# Side-chain requirements for a nanobody against ribosomal protein bS6

The surface covered by the nanobody lay mainly on the β-strands of small ribosomal subunit protein bS6 from Chloroflexota. It combined aromatic and aliphatic side chains with acidic and basic ones, and extended onto an adjoining loop.

Target sequence: MVAQRVRDYEMVIILSPEATEDELTGILDRVDGWITERGGEIKERDIWGLKRFAYPIKKFMEGNYSLTTFKIDVGMAQDLDRYLKSSEDILRALVVKL

Starting nanobody (VHH): QVQLVESGGGLVQAGGSLRLSCAASGSTFRIFIAGWYRQAPGKERELVAAIILSTFTDYADSVKGRFTISRDNAKNTVYLQMNSLKPEDTAVYYCNFFARIYIGGSKTNPDYWGKGTPVTVSS

Residues are numbered sequentially along each chain, rather than by an antibody scheme. Initially, binder F32, I33 and F98 lay against target W48, while I52, L53 and F56 of CDR2 covered a patch including target V12, L94 and V96. Salt bridges joined binder R30 to target E10, binder R100 and K107 to the acidic E44/D46 region, and binder D111 to target K51.

All structures and binding effects were computed from modelled interfaces, not measured. Each candidate was made from and compared with the parent, the best design up to that point, and only mutations that improved on it were carried forward.

## F56→G and N109→V

This candidate was predicted to be a poorer binder than the parent. Binder F56 had rested on target L94 and V96, whereas glycine only grazed R92, and valine could not keep the hydrogen bond from binder N109 to target D46. Either loss could have been responsible.

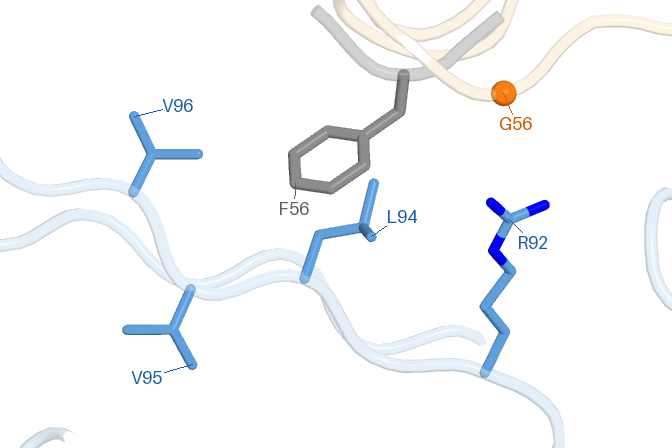
F56→G near target R92, L94, V95 and V96, with the old side chain in gray, the new in orange and target residues in blue. These views use one predicted model apiece and draw its polar contacts as dashes; a bond that most other predictions lack is treated as absent in the text.

## Y59→P and D111→E

Predicted affinity for this variant went down. Binder E111 kept the negative charge but lost the salt bridge to target K51, and the pose shifted. Binder position 59 had no stable contact before or after, although proline may have strained the backbone.

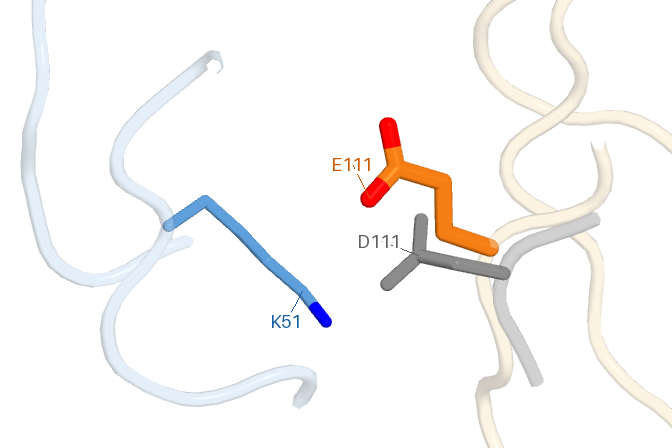
D111→E beside target K51.

## F32→L

The F32→L mutant was expected to bind more avidly than the parent, and replaced it. In CDR1, leucine kept the contact with target W48 and gave up L67. Binder I52 now also reached W48, and binder Y102 and K107 gained hydrogen bonds to target E44 and the R45 backbone, respectively, although the D111 salt bridge was lost. The smaller side chain may have let neighbouring loops settle more favorably.

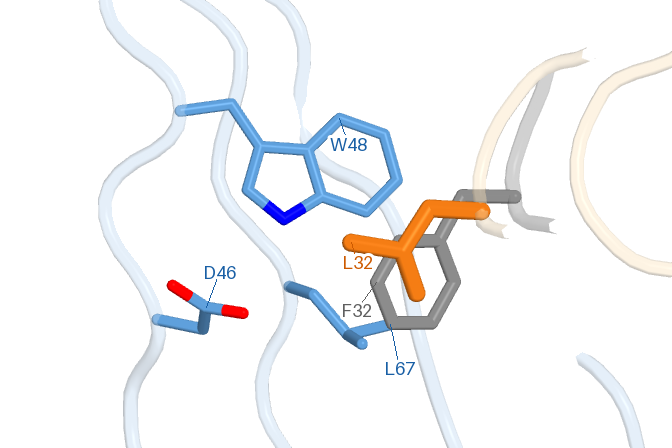
F32→L with target D46, W48 and L67.

## L32→G and Y102→T

Modelled against the target, this variant showed a large loss in affinity. Glycine left little of the contact between binder position 32 and target W48, threonine lost the hydrogen bond from binder Y102 to target E44, and the pose moved. Both residues were probably too short for these roles, but their effects were not separated.

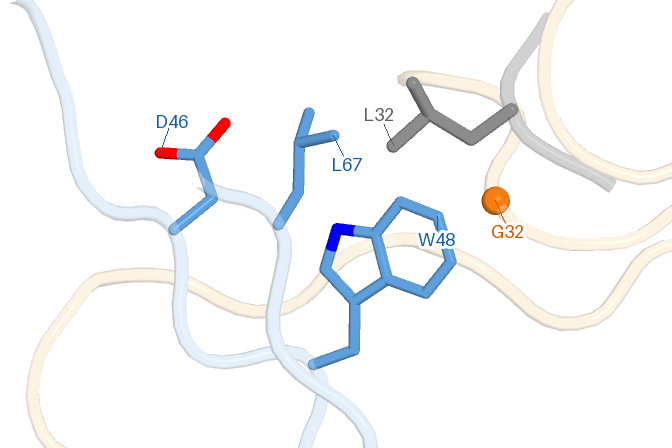
L32→G with target D46, W48 and L67.

## A50→F

Computationally, the binder carrying A50→F bound comparably to the parent, which was retained. This CDR2 position exchanged target F60 for F53, Y55 and M61. The ring found hydrophobic partners, but losses elsewhere, including binder I52 against target F60, may have offset them.

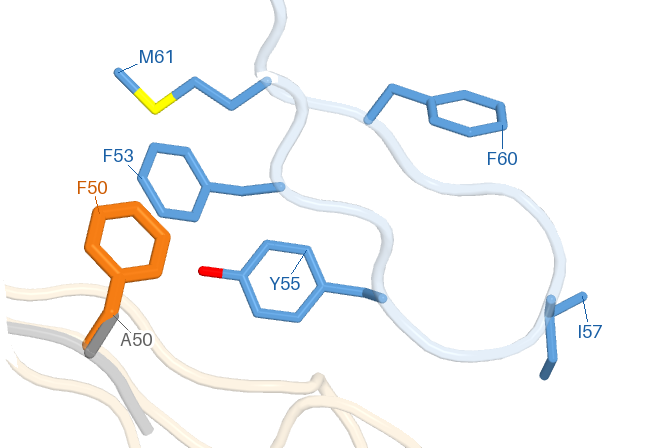
A50→F among target F53, Y55, I57, F60 and M61.

## L32→V and K107→H

With these mutations, the nanobody was predicted to be a far poorer binder. Binder V32 touched target W48 and L67. In CDR3, histidine replaced the salt bridges from K107 to target E44 and D46 with hydrogen bonds. A mostly neutral residue may suit those acids less well, but its cost could not be distinguished from that of valine.

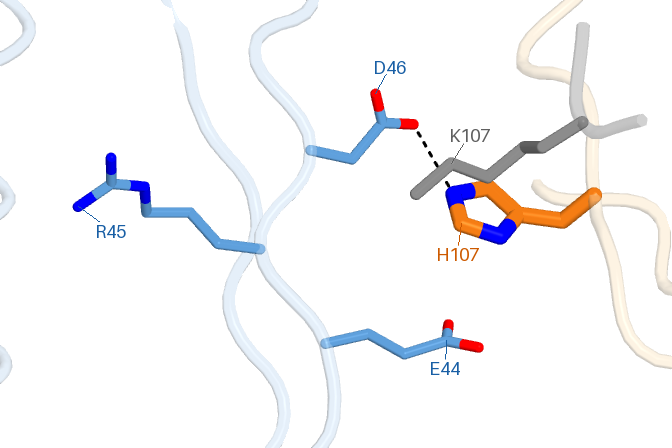
K107→H beside target E44, R45 and D46.

## R30→L

Predicted affinity fell with R30→L. Binder R30 had formed a salt bridge with target E10, whereas leucine found no lasting partner. Binder D111 regained its bridge to target K51 without rescuing the candidate, suggesting that the CDR1 charge pair mattered.

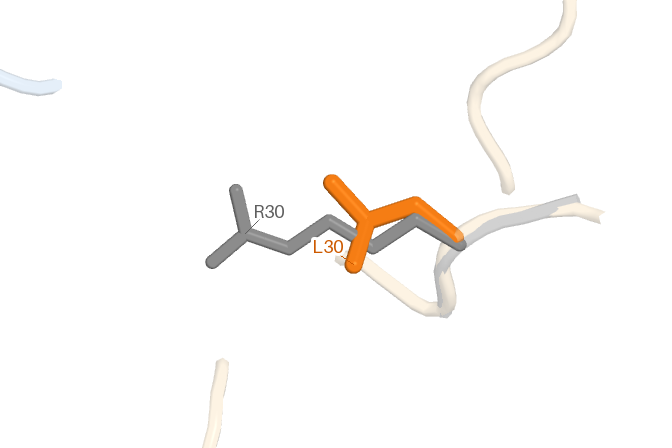
R30→L, with the old binder laid onto the new pose and no target residue near enough to draw.

## L32→V

The L32→V single mutant was expected to bind much less avidly than the parent. Valine still met target W48, but the contacts that binder I52, Y102 and K107 had gained with leucine disappeared. A shorter, β-branched side chain apparently supported the surrounding interface poorly, which could also account for the earlier result with K107→H.

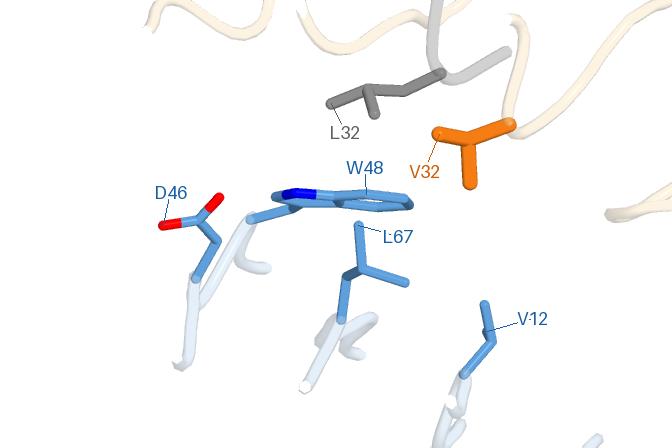
L32→V with target V12, D46, W48 and L67.

## I33→T and F98→I

This variant showed a large computed loss in affinity. In the parent, binder I33 had contacted target W48 and F53, and binder F98 had contacted W48 and K51. The candidate could not be placed reliably, so its contacts were unknown. Reducing two hydrophobic partners of W48 together plausibly undermined the interface.

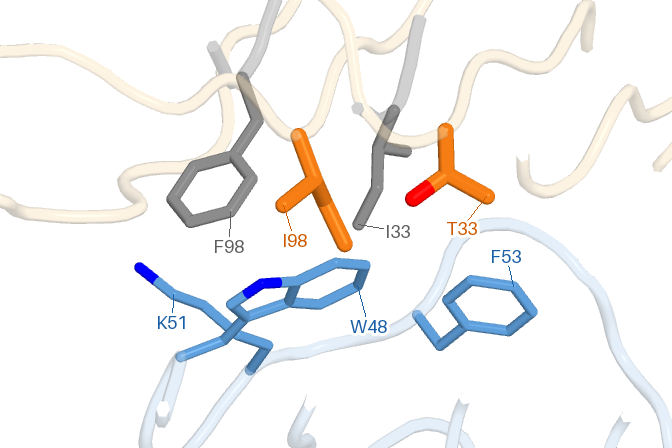
F98→I and I33→T with target W48, K51 and F53.

## L32→I and T55→M

In the model, this candidate bound far less favorably than the parent. Binder I32 stayed on target W48, but binder I52 lost that contact, as it had with valine at 32. Binder M55 lost threonine's marginal contact with target V96. The result was consistent with a penalty for β-branching at 32, though methionine may have contributed.

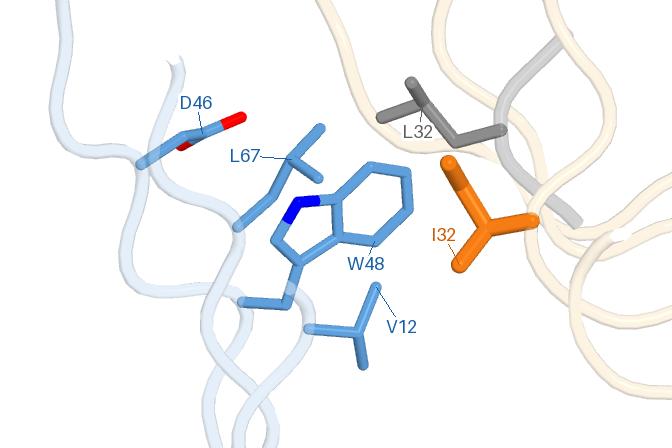
L32→I with target V12, D46, W48 and L67.

## R30→I and D58→L

This pair was predicted to make a much poorer binder. Binder position 30 again lost its salt bridge to target E10. Binder D58 had contacted target I57, K59 and F60, with a hydrogen bond to the K59 backbone, whereas leucine touched only M61. Each mutation removed a polar interaction that a hydrocarbon side chain cannot supply.

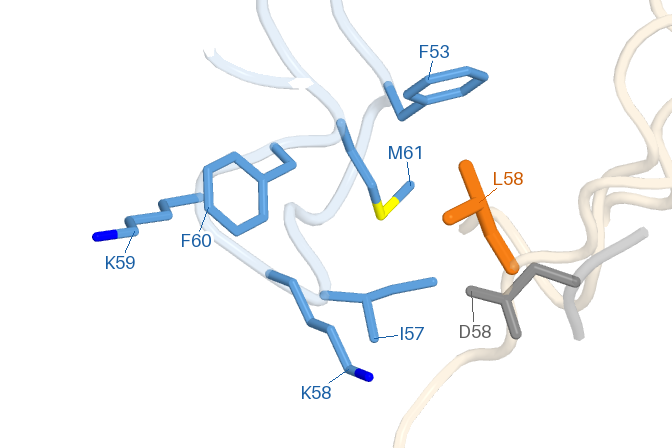
D58→L near target F53 and I57 through M61.

## F56→L

Predicted affinity for the F56→L variant dropped. The binder's ring had spanned target F60, L94 and V96, but leucine only brushed L94, and binder I52 also lost L94. Hydrophobicity alone seemed insufficient here without the reach and broad face of phenylalanine.

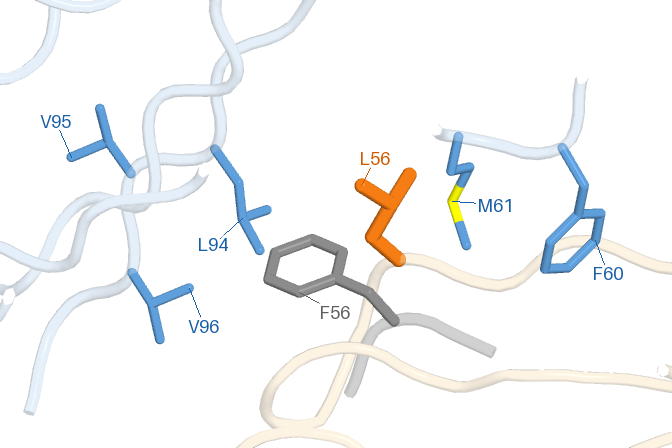
F56→L with target F60, M61, L94, V95 and V96.

## T55→V and R100→K

This double mutant was expected to bind more avidly, and became the parent. Binder R100 had by now only skimmed target E44, D46 and L67, while lysine formed a salt bridge with E44. Binder V55, like threonine, scarcely reached target V96. The pose shifted, bringing binder I33 onto target Y65 and taking binder I52 off W48, so the latter contact was evidently dispensable. The salt bridge offered a plausible explanation, but neither mutation was tested alone.

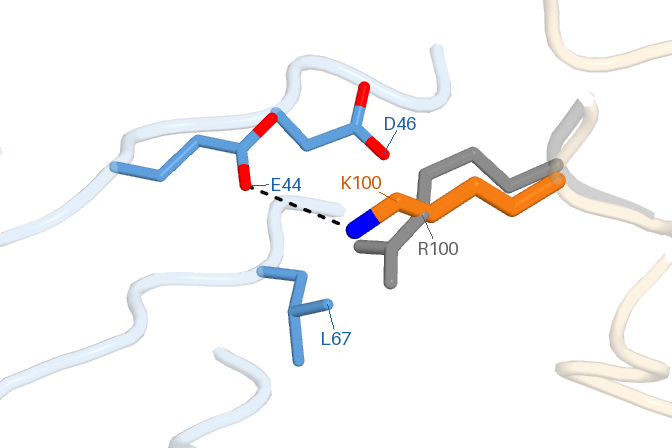
R100→K with target E44, D46 and L67.

## Y59→G

Modelled against the target, Y59→G gave a large loss in affinity. Binder Y59 had made only glancing contact with target A54 and Y55, and glycine made none that persisted. Yet the pose changed, separating binder I33 from target Y65 and binder F56 from target L94. The tyrosine may have supported the conformation of CDR2.

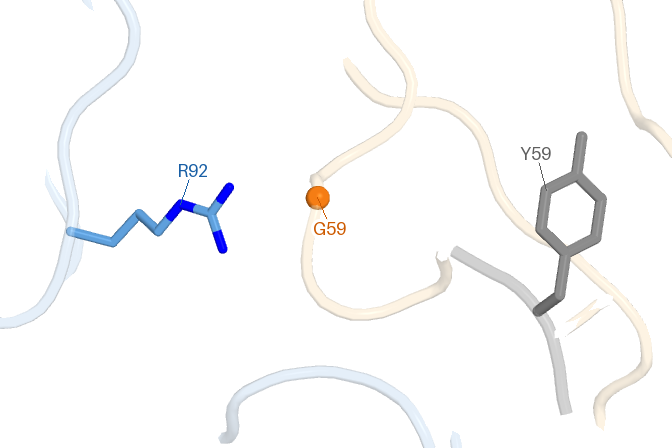
Y59→G with target R92, the old binder laid onto the new pose.

## A99→V and I103→Y

Computationally, this candidate bound much as the parent did, and it was not carried forward. Neither CDR3 position engaged the target steadily before or after mutation. Binder K107 lost its salt bridge to target D46 at no evident net cost.

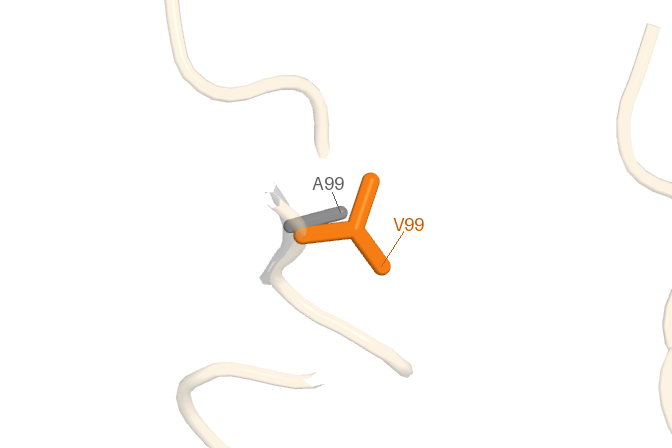
A99→V, with no target residue near enough to draw.

## I101→V

I101→V left the binder predicted to be on par with the parent, and was not retained. Neither side chain at this CDR3 position had a stable target contact, consistent with the small effect of trimming it.

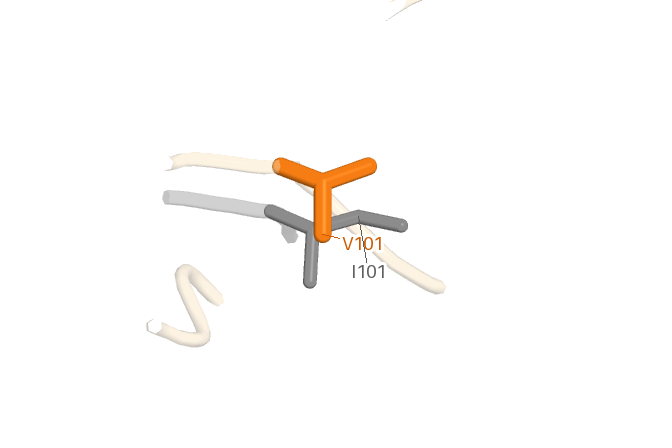
I101→V, with no target residue close enough to show.

## S54→G and P110→Q

Predicted affinity went up, and this candidate became the parent. Neither position, in CDR2 and CDR3 respectively, contacted the target steadily in either design. Elsewhere, binder K100 switched its salt bridge from target E44 to D46, and binder K107 did the reverse. Greater backbone freedom may have helped, but the contacts did not clearly explain the gain.

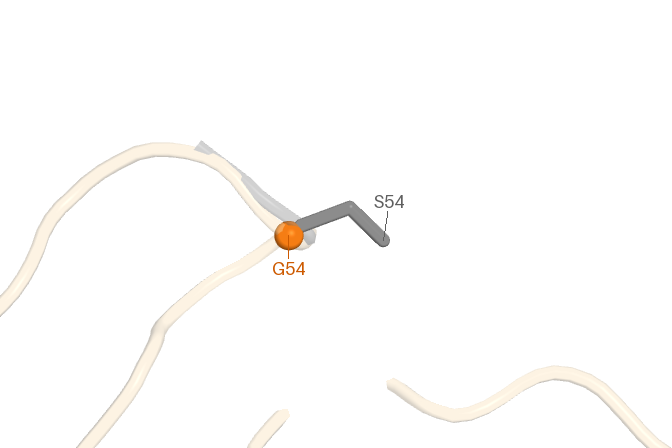
S54→G, with no target residue near enough to draw.

## K100→I and D111→G

This mutant was expected to bind far less avidly than the parent. The mutations removed the charges that had paired binder K100 with target D46 and binder D111 with target K51. No dependable pose emerged, suggesting that one or both pairs helped to position CDR3.

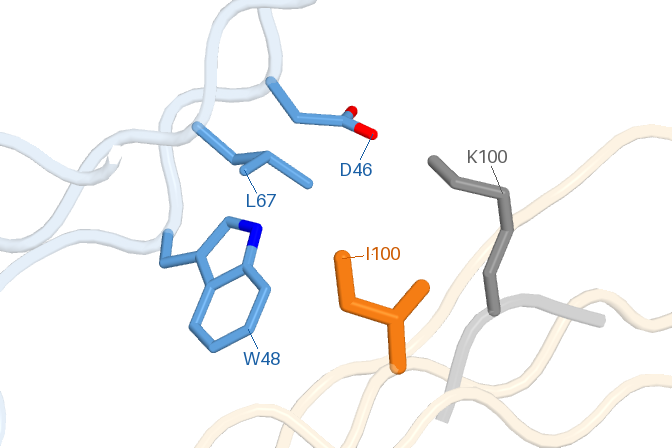
K100→I with target D46, W48 and L67.

## Y59→M and D111→W

This variant showed a large predicted loss in affinity. Binder W111 lay against target K51 but could not form aspartate's salt bridge, and binder M59 traded faint contacts with target A54 and Y55 for one with I57. The pose shifted, and binder D58 lost a salt bridge to target R92. Loss of either the charge or the tyrosine's support could have contributed.

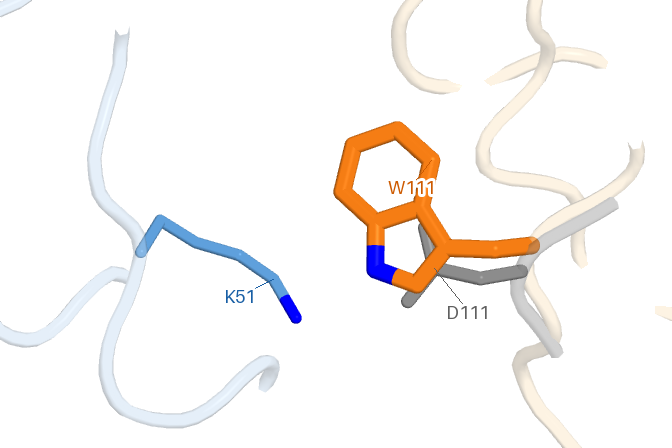
D111→W beside target K51.

## The final design and the preferences of the target

The best design carried F32→L, S54→G, T55→V, R100→K and P110→Q. It was predicted to bind far better than the starting nanobody, and its interface was modelled with confidence.

Final sequence: QVQLVESGGGLVQAGGSLRLSCAASGSTFRILIAGWYRQAPGKERELVAAIILGVFTDYADSVKGRFTISRDNAKNTVYLQMNSLKPEDTAVYYCNFFAKIYIGGSKTNQDYWGKGTPVTVSS

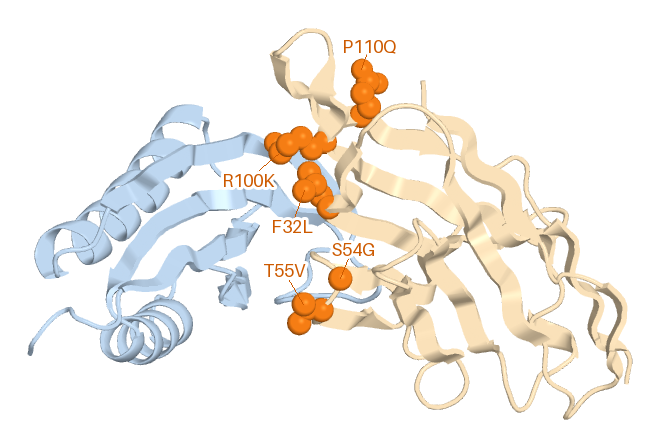
The final complex, with the target in pale blue, the binder in pale orange and side chains that differ from the start as orange spheres.

The predictions favored hydrophobic cover of target W48 by binder L32, I33 and F98. Shape mattered at 32, where leucine outperformed phenylalanine and, by a wide margin, valine. Over target L94 and V96, aromatic F56 was preferred to smaller residues. Binder I52 and L53 extended this cover across L94, V12 and L67, and framework L47 lay on target R52, F53 and A54.

Around these patches, the predictions favored complementary charges: binder R30 for target E10, lysines at 100 and 107 for D46 and E44, and aspartates at 58 and 111 for R92 and K51. Binder N109 added a hydrogen bond to D46. Of these positions, only 30 was mutated in isolation.

The models disfavored replacing these charges with hydrophobic residues, placing glycine or β-branched residues at 32, and removing binder Y59 despite its marginal contact. Added bulk at 50 and the mutations at 99, 101 and 103 were tolerated, but brought no predicted benefit.